The target is the type III secretion system effector delivery regulator TyeA domain-containing protein from Gammaproteobacteria.

Target sequence: MAYGPSELTGAVIALLEKRWVGVAEVQALLEPLPLADVARQIHFFRELKRLYRLLPVEVFGDDEQRQNLLNACQMALDLAIEREEEQQHGLG

Starting nanobody, numbered sequentially along the chain: QWQLVESGGGLVQAGGSLRLSCTASGFTSDFIVAGWYRQTAGNEREWVAFIAVSGRIVYADSVKGRFTISRDNAKNTVYLQMNSLKPEDTAVYYCATAVIEGFSARFYWGQGTPVTVSS

Backbone model:
Amino acid sequence: MAYGPSELTGAVIALLEKRWVGVAEVQALLEPLPLADVARQIHFFRELKRLYRLLPVEVFGDDEQRQNLLNACQMALDLAIEREEEQQHGLG
Amino acid sequence: QWQLVESGGGLVQAGGSLRLSCTASGFTSDFIVAGWYRQTAGNEREWVAFIAVSGRIVYADSVKGRFTISRDNAKNTVYLQMNSLKPEDTAVYYCATAVIEGFSARFYWGQGTPVTVSS
């Protein structure tokens, strides 16, 4: 049997194939990540954004599609940063 | 240790053909995207061909109709069949892949395989 993708890999593949990505799709991508490790979430989405910028626009079909995916990565990054800030300002 | 290994480069006469291979070793997940760049002396690397997870295949205009990219997921290998080679195709060809590794999204480059096309 060929190896299957990890759940995170599968989620990234599914986002790459969508015509449009919104908050619900970003939240679904976050669900399988470790609950309390927001630093890893921040690292992951920074790397994914950098990865999508390295690829030729033609890989995505057109620039609108690439920008949609970059925006999805930025939304996920913003959510992770907010969670980190809440944890740092949360209860002592 | 994870790495990309290119092979199949060499010296060929104009009009000839070569098949490049790129095999990923040391990791267990499939490629998200994979493809080829090339670099001529004194210039920046330029993309040549890519295959995306969506199934989309894209070629640079300079190679359309002459080069074919393909993928064998069972072997973690990407191929570049280069036909009707021209002296301007002379370059070092680099395999590149994007993968998810743990909680990291990474883009890997191979060491390069030189291709020389003589007139």

The structures and binding effects described here may be plausible, but all are computed rather than measured.

## Variant 1

With the starting nanobody as the baseline, what does the CDR3 swap S104->D do?

Result: The rank is about the same, so S104 stays. Serine only grazes the target's H43, F44 and E47. Aspartate hydrogen-bonds to H43, but the backbone of binder A105 loses its hydrogen bond to E47, and the two changes may cancel.

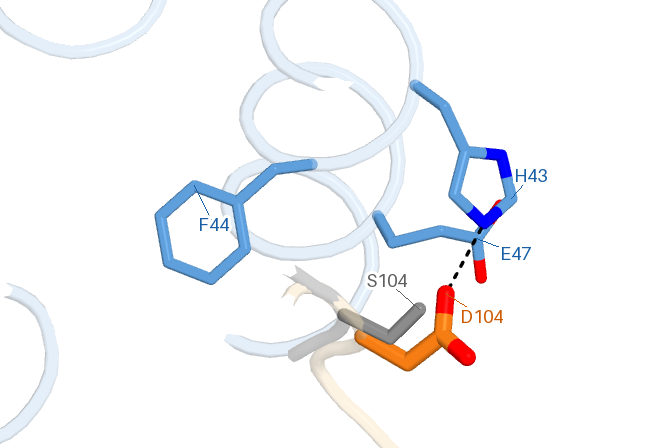
S104->D, with the old side chain gray, the new one orange, and target residues H43, F44 and E47 blue. Dashes in these pictures mark polar contacts in a single prediction; the text goes by what most predictions agree on, which may be fewer bonds.

## Variant 2

How does the neighboring swap A105->D fare?

Result: It ranks far lower. Alanine rests against the target's helical residues F44, E47 and L48, whereas the variant cannot be placed reliably. A carboxylate here would probably be partly buried and repelled by E47.

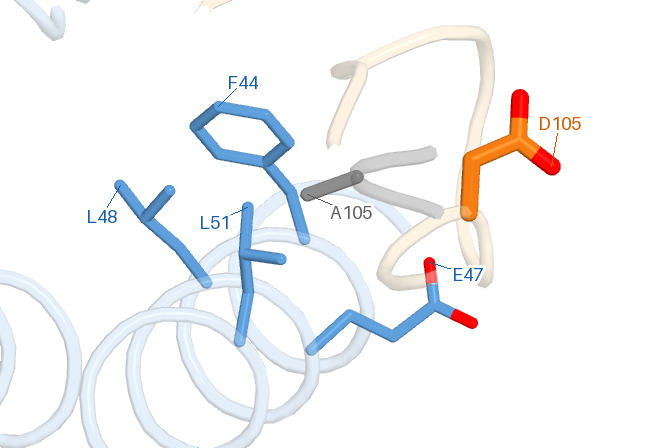
A105->D laid onto the baseline pose, with target F44, E47, L48 and L51.

## Variant 3

What happens with F50->Y + A105->R, in CDR2 and CDR3?

Result: The calculation strongly disfavors the pair. F50 normally lies against target P56 and V59, and A105 against F44, E47 and L48. No dependable pose emerges. Arginine may be too large, but the swaps' effects cannot be separated.

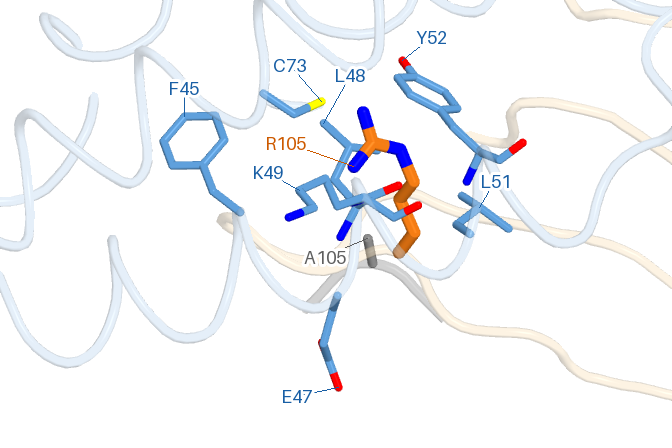
A105->R laid onto the baseline pose, with target F45, E47, L48, K49, L51, Y52 and C73.

## Variant 4

What follows from I100->A in CDR3?

Result: This is a poorer predicted binder. Isoleucine reaches the target's L8, T9, V12 and F44. Alanine's placement is uncertain, but a lone methyl group probably cannot cover that largely nonpolar patch.

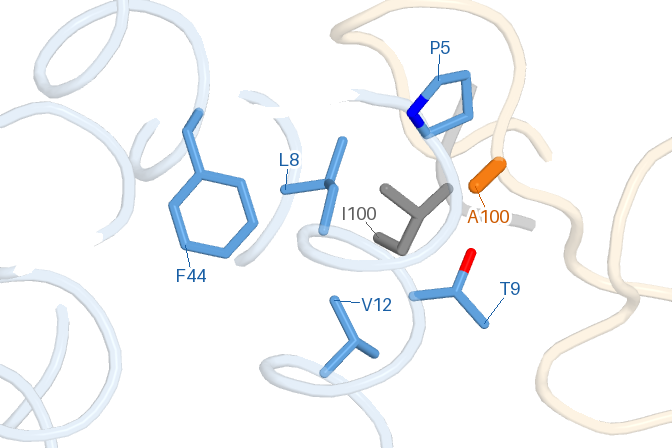
I100->A with target P5, L8, T9, V12 and F44.

## Variant 5

Where does F103->D, also in CDR3, rank?

Result: It ranks lower. The ring contacts target L8, L33 and R40. Aspartate instead forms a salt bridge with R40, and binder F107 loses contact with target L51. The charge pair apparently fails to repay the lost hydrophobic packing.

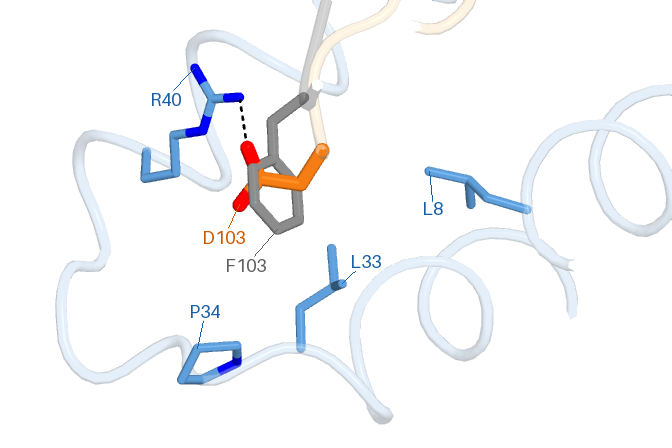
F103->D with target L8, L33, P34 and R40.

## Variant 6

How does the longer acid of F103->E compare with the baseline?

Result: The calculation disfavors it and gives no reliable pose. Extra reach seems no substitute for the ring's contact with target L8 and L33.

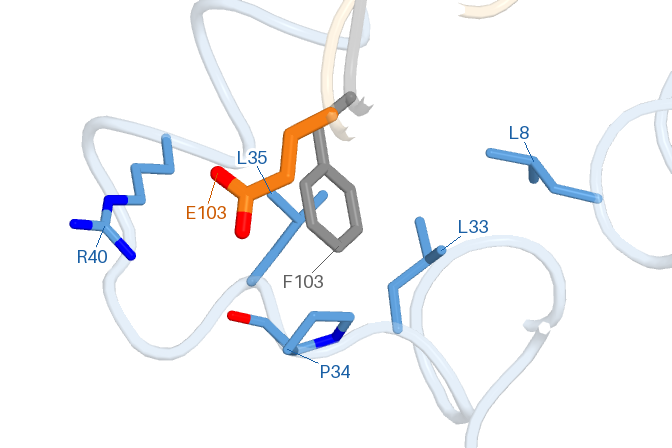
F103->E with target L8, L33, P34, L35 and R40.

## Variant 7

What is the effect of S54->N + A105->N, in CDR2 and CDR3?

Result: The pair makes a poorer predicted binder, with an uncertain pose. S54 only brushes target E17, while A105 fits against F44, E47 and L48. That makes the larger, polar residue at 105 the likelier cause, though neither swap is isolated.

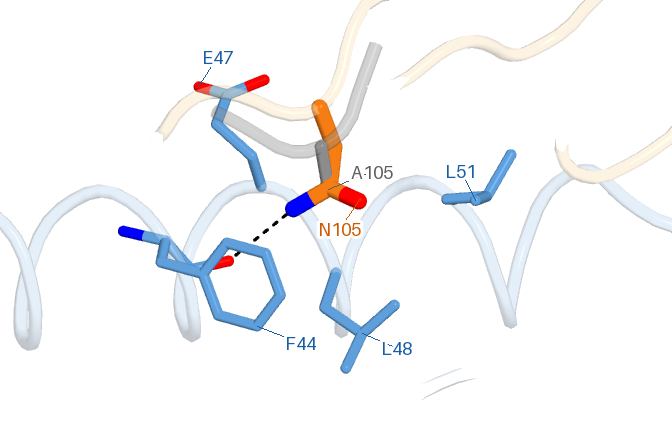
A105->N with target F44, E47, L48 and L51.

## Variant 8

What does A52->K do in CDR2?

Result: It gives a better predicted binder and becomes the baseline. Alanine has no consistent target contact. Lysine forms a salt bridge with target E17, hydrogen-bonds to the backbone of V59 and packs against that residue. Its length and charge plausibly engage partners beyond alanine's reach.

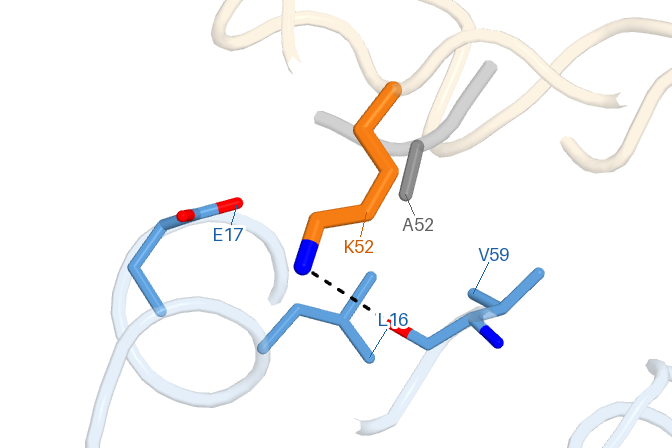
A52->K with target L16, E17 and V59.

## Variant 9

With K52 in place, how does I100->N + F103->R fare in CDR3?

Result: It ranks far lower. In the baseline, I100 covers target L8, T9, V12 and F44, and F103 covers L8 and L33. The variant has no trustworthy pose, probably because two hydrophobic anchors turn polar at once.

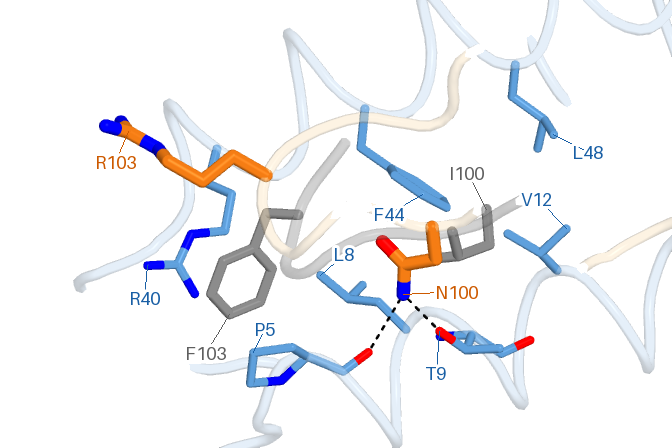
I100->N + F103->R with target P5, L8, T9, V12, R40, F44 and L48.

## Variant 10

What comes of I32->V + F103->N, in CDR1 and CDR3?

Result: This is a much poorer predicted binder. Valine keeps isoleucine's contact with target L16 but loses V12. Asparagine meets target R40 instead of L8 and L33, and binder I100 loses target F44. The thinner nonpolar packing likely matters, though each swap's share is unknown.

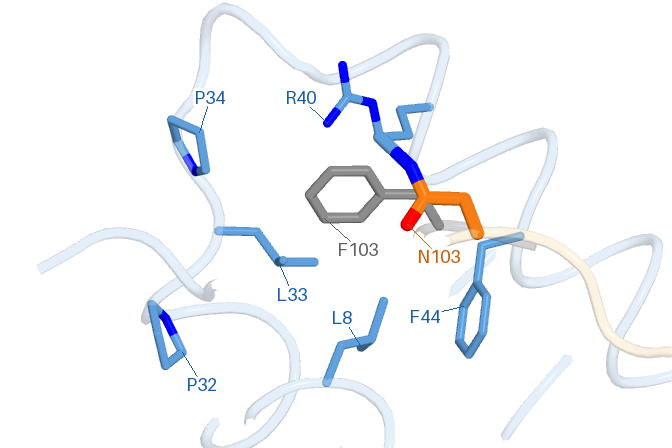
F103->N with target L8, P32, L33, P34, R40 and F44.

## Variant 11

Does D30->N in CDR1 change the ranking?

Result: The ranking hardly moves, and D30 stays. Either side chain only skims target T9, so the charge at this peripheral position seems unimportant.

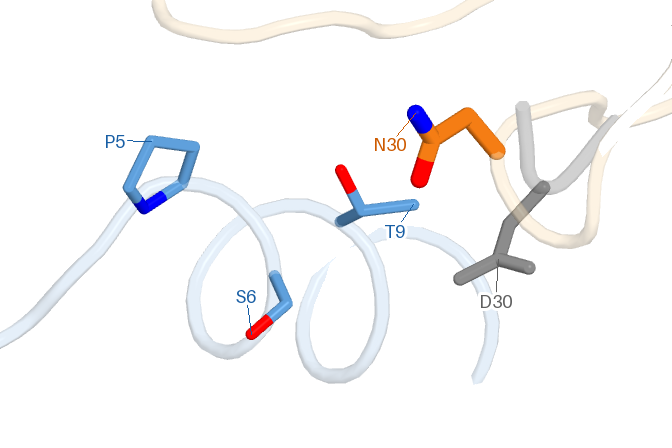
D30->N with target P5, S6 and T9.

## Variant 12

How does the calculation treat A105->M in CDR3?

Result: It disfavors the swap. Methionine keeps alanine's contacts with target E47 and L48 and adds V12, F44 and L51, while binder F103 gains target G4. However, the backbone hydrogen bond from position 105 to E47 disappears. The extra bulk may displace the loop, at a cost the added contacts do not cover.

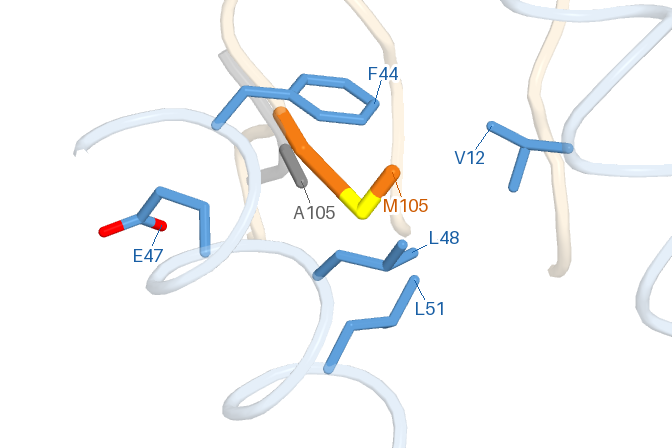
A105->M with target V12, F44, E47, L48 and L51.

## Variant 13

What about R106->K in CDR3?

Result: Predicted binding is essentially unchanged, and R106 stays. Arginine grazes target L51, and lysine grazes E47 and L51. Keeping the charge at such a marginal contact probably alters little.

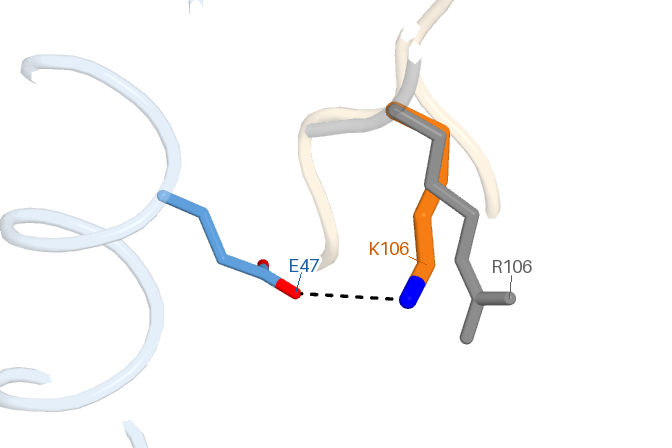
R106->K with target E47.

## Variant 14

Where does the CDR3 pair A105->P + F107->L rank?

Result: It ranks higher, and both swaps join the baseline. Proline lacks alanine's backbone hydrogen bond to target E47 but touches F44 as well as E47 and L48. Leucine keeps phenylalanine's contacts with target L51 and L54, losing L55.

Elsewhere, binder F103 gains target P5, binder S104 hydrogen-bonds to target H43, and binder I100 loses target T9 and F44. Compact, rigid proline may hold the loop in a suitable shape, but neither swap can be credited alone.

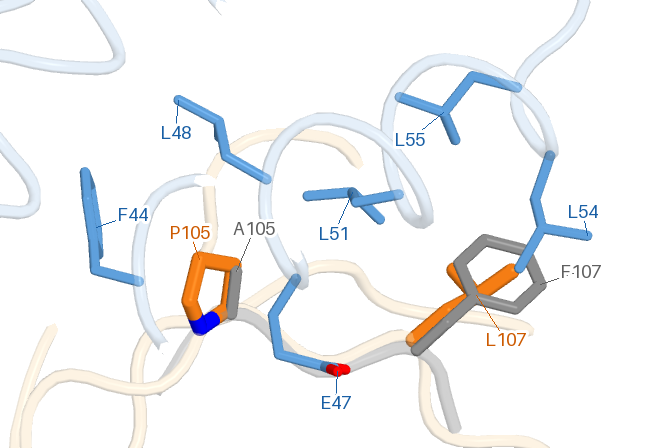
A105->P + F107->L with target F44, E47, L48, L51, L54 and L55.

## Variant 15

What does P105->R do to this baseline?

Result: The variant is a far poorer predicted binder. Proline's fit against target F44, E47 and L48 gives way to an unreliable pose. Although E47 offers an opposite charge, the site seems too confined for arginine.

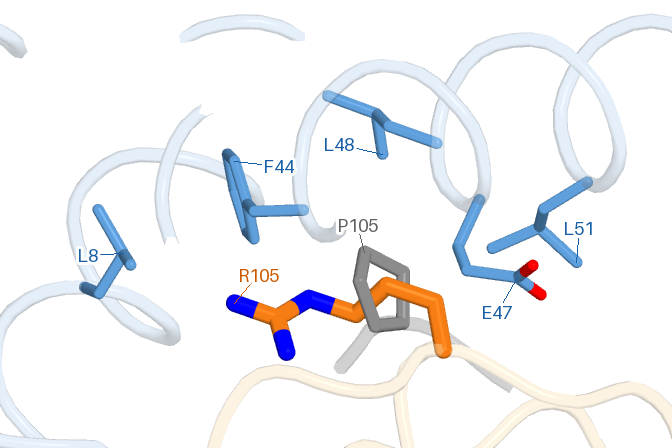
P105->R with target L8, F44, E47, L48 and L51.

## Variant 16

How does the aromatic swap P105->Y fare?

Result: It is strongly disfavored by the calculation. Tyrosine cannot be placed with confidence where proline meets target F44, E47 and L48, again suggesting a size limit.

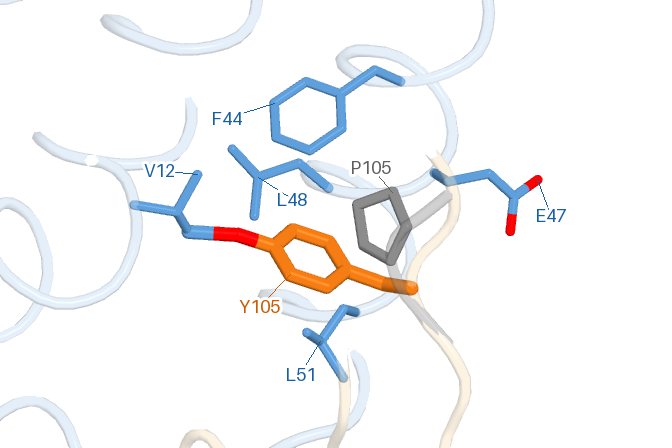
P105->Y with target V12, F44, E47, L48 and L51.

## Variant 17

What is the effect of V53->G in CDR2?

Result: The calculation favors it, and it becomes the baseline. Valine presses against target I13, which glycine scarcely reaches. Binder S54 gains contact with target E17, while binder I32 and F50 lose target I13 and L55, respectively. These contacts do not readily explain the gain; glycine's flexibility may let the loop settle nearer E17.

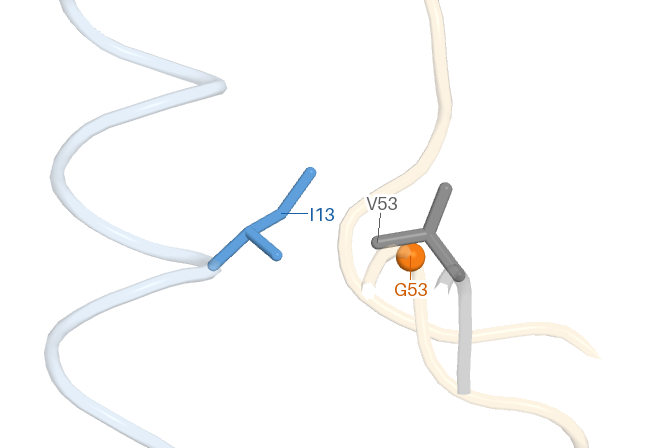
V53->G with target I13.

## Variant 18

How does F31->V + K52->H, in CDR1 and CDR2, compare?

Result: It ranks about level, and neither swap is kept. Both residues at 31 merely brush target T9 and I13. Histidine retains lysine's packing and hydrogen bond with target V59 but loses the E17 salt bridge. New contacts may compensate: binder Y37 touches target P56, and binder W47 and R56 hydrogen-bond to target E58 and the L16 backbone, respectively.

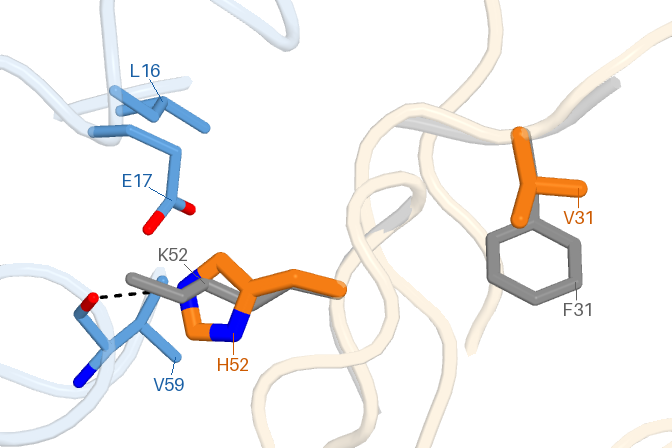
F31->V + K52->H with target L16, E17 and V59.

## What the predictions favor

The best design carries A52->K + V53->G + A105->P + F107->L. It ranks far higher than the start, and its interface is modelled with confidence.

Its sequence: QWQLVESGGGLVQAGGSLRLSCTASGFTSDFIVAGWYRQTAGNEREWVAFIKGSGRIVYADSVKGRFTISRDNAKNTVYLQMNSLKPEDTAVYYCATAVIEGFSPRLYWGQGTPVTVSS

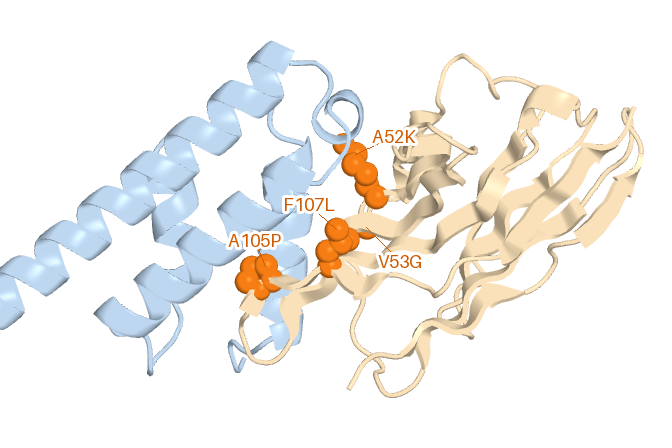
The final complex, with the target pale blue, the binder pale orange, and side chains that differ from the start as orange spheres.

The predictions favor a nonpolar CDR3 face: I100 against target L8 and T9, F103 against G4, P5, L8 and L33, and L107 against L51 and L54. Binder position 105 suits a compact, nonpolar residue beside target F44, E47 and L48, either alanine or, paired with L107, proline.

In CDR2, they favor glycine at 53 and a long hydrogen-bond donor at 52 that reaches target V59. Binder K52, S54 and R56 together engage target E17. Binder V33, Y37, W47, F50 and V58 line the target stretch from L54 to V59, though no variant tests them individually.

The calculation argues against bulky or charged residues at 105, shortening I100 to alanine, and trading the F103 ring for a polar group, even one that makes a salt bridge.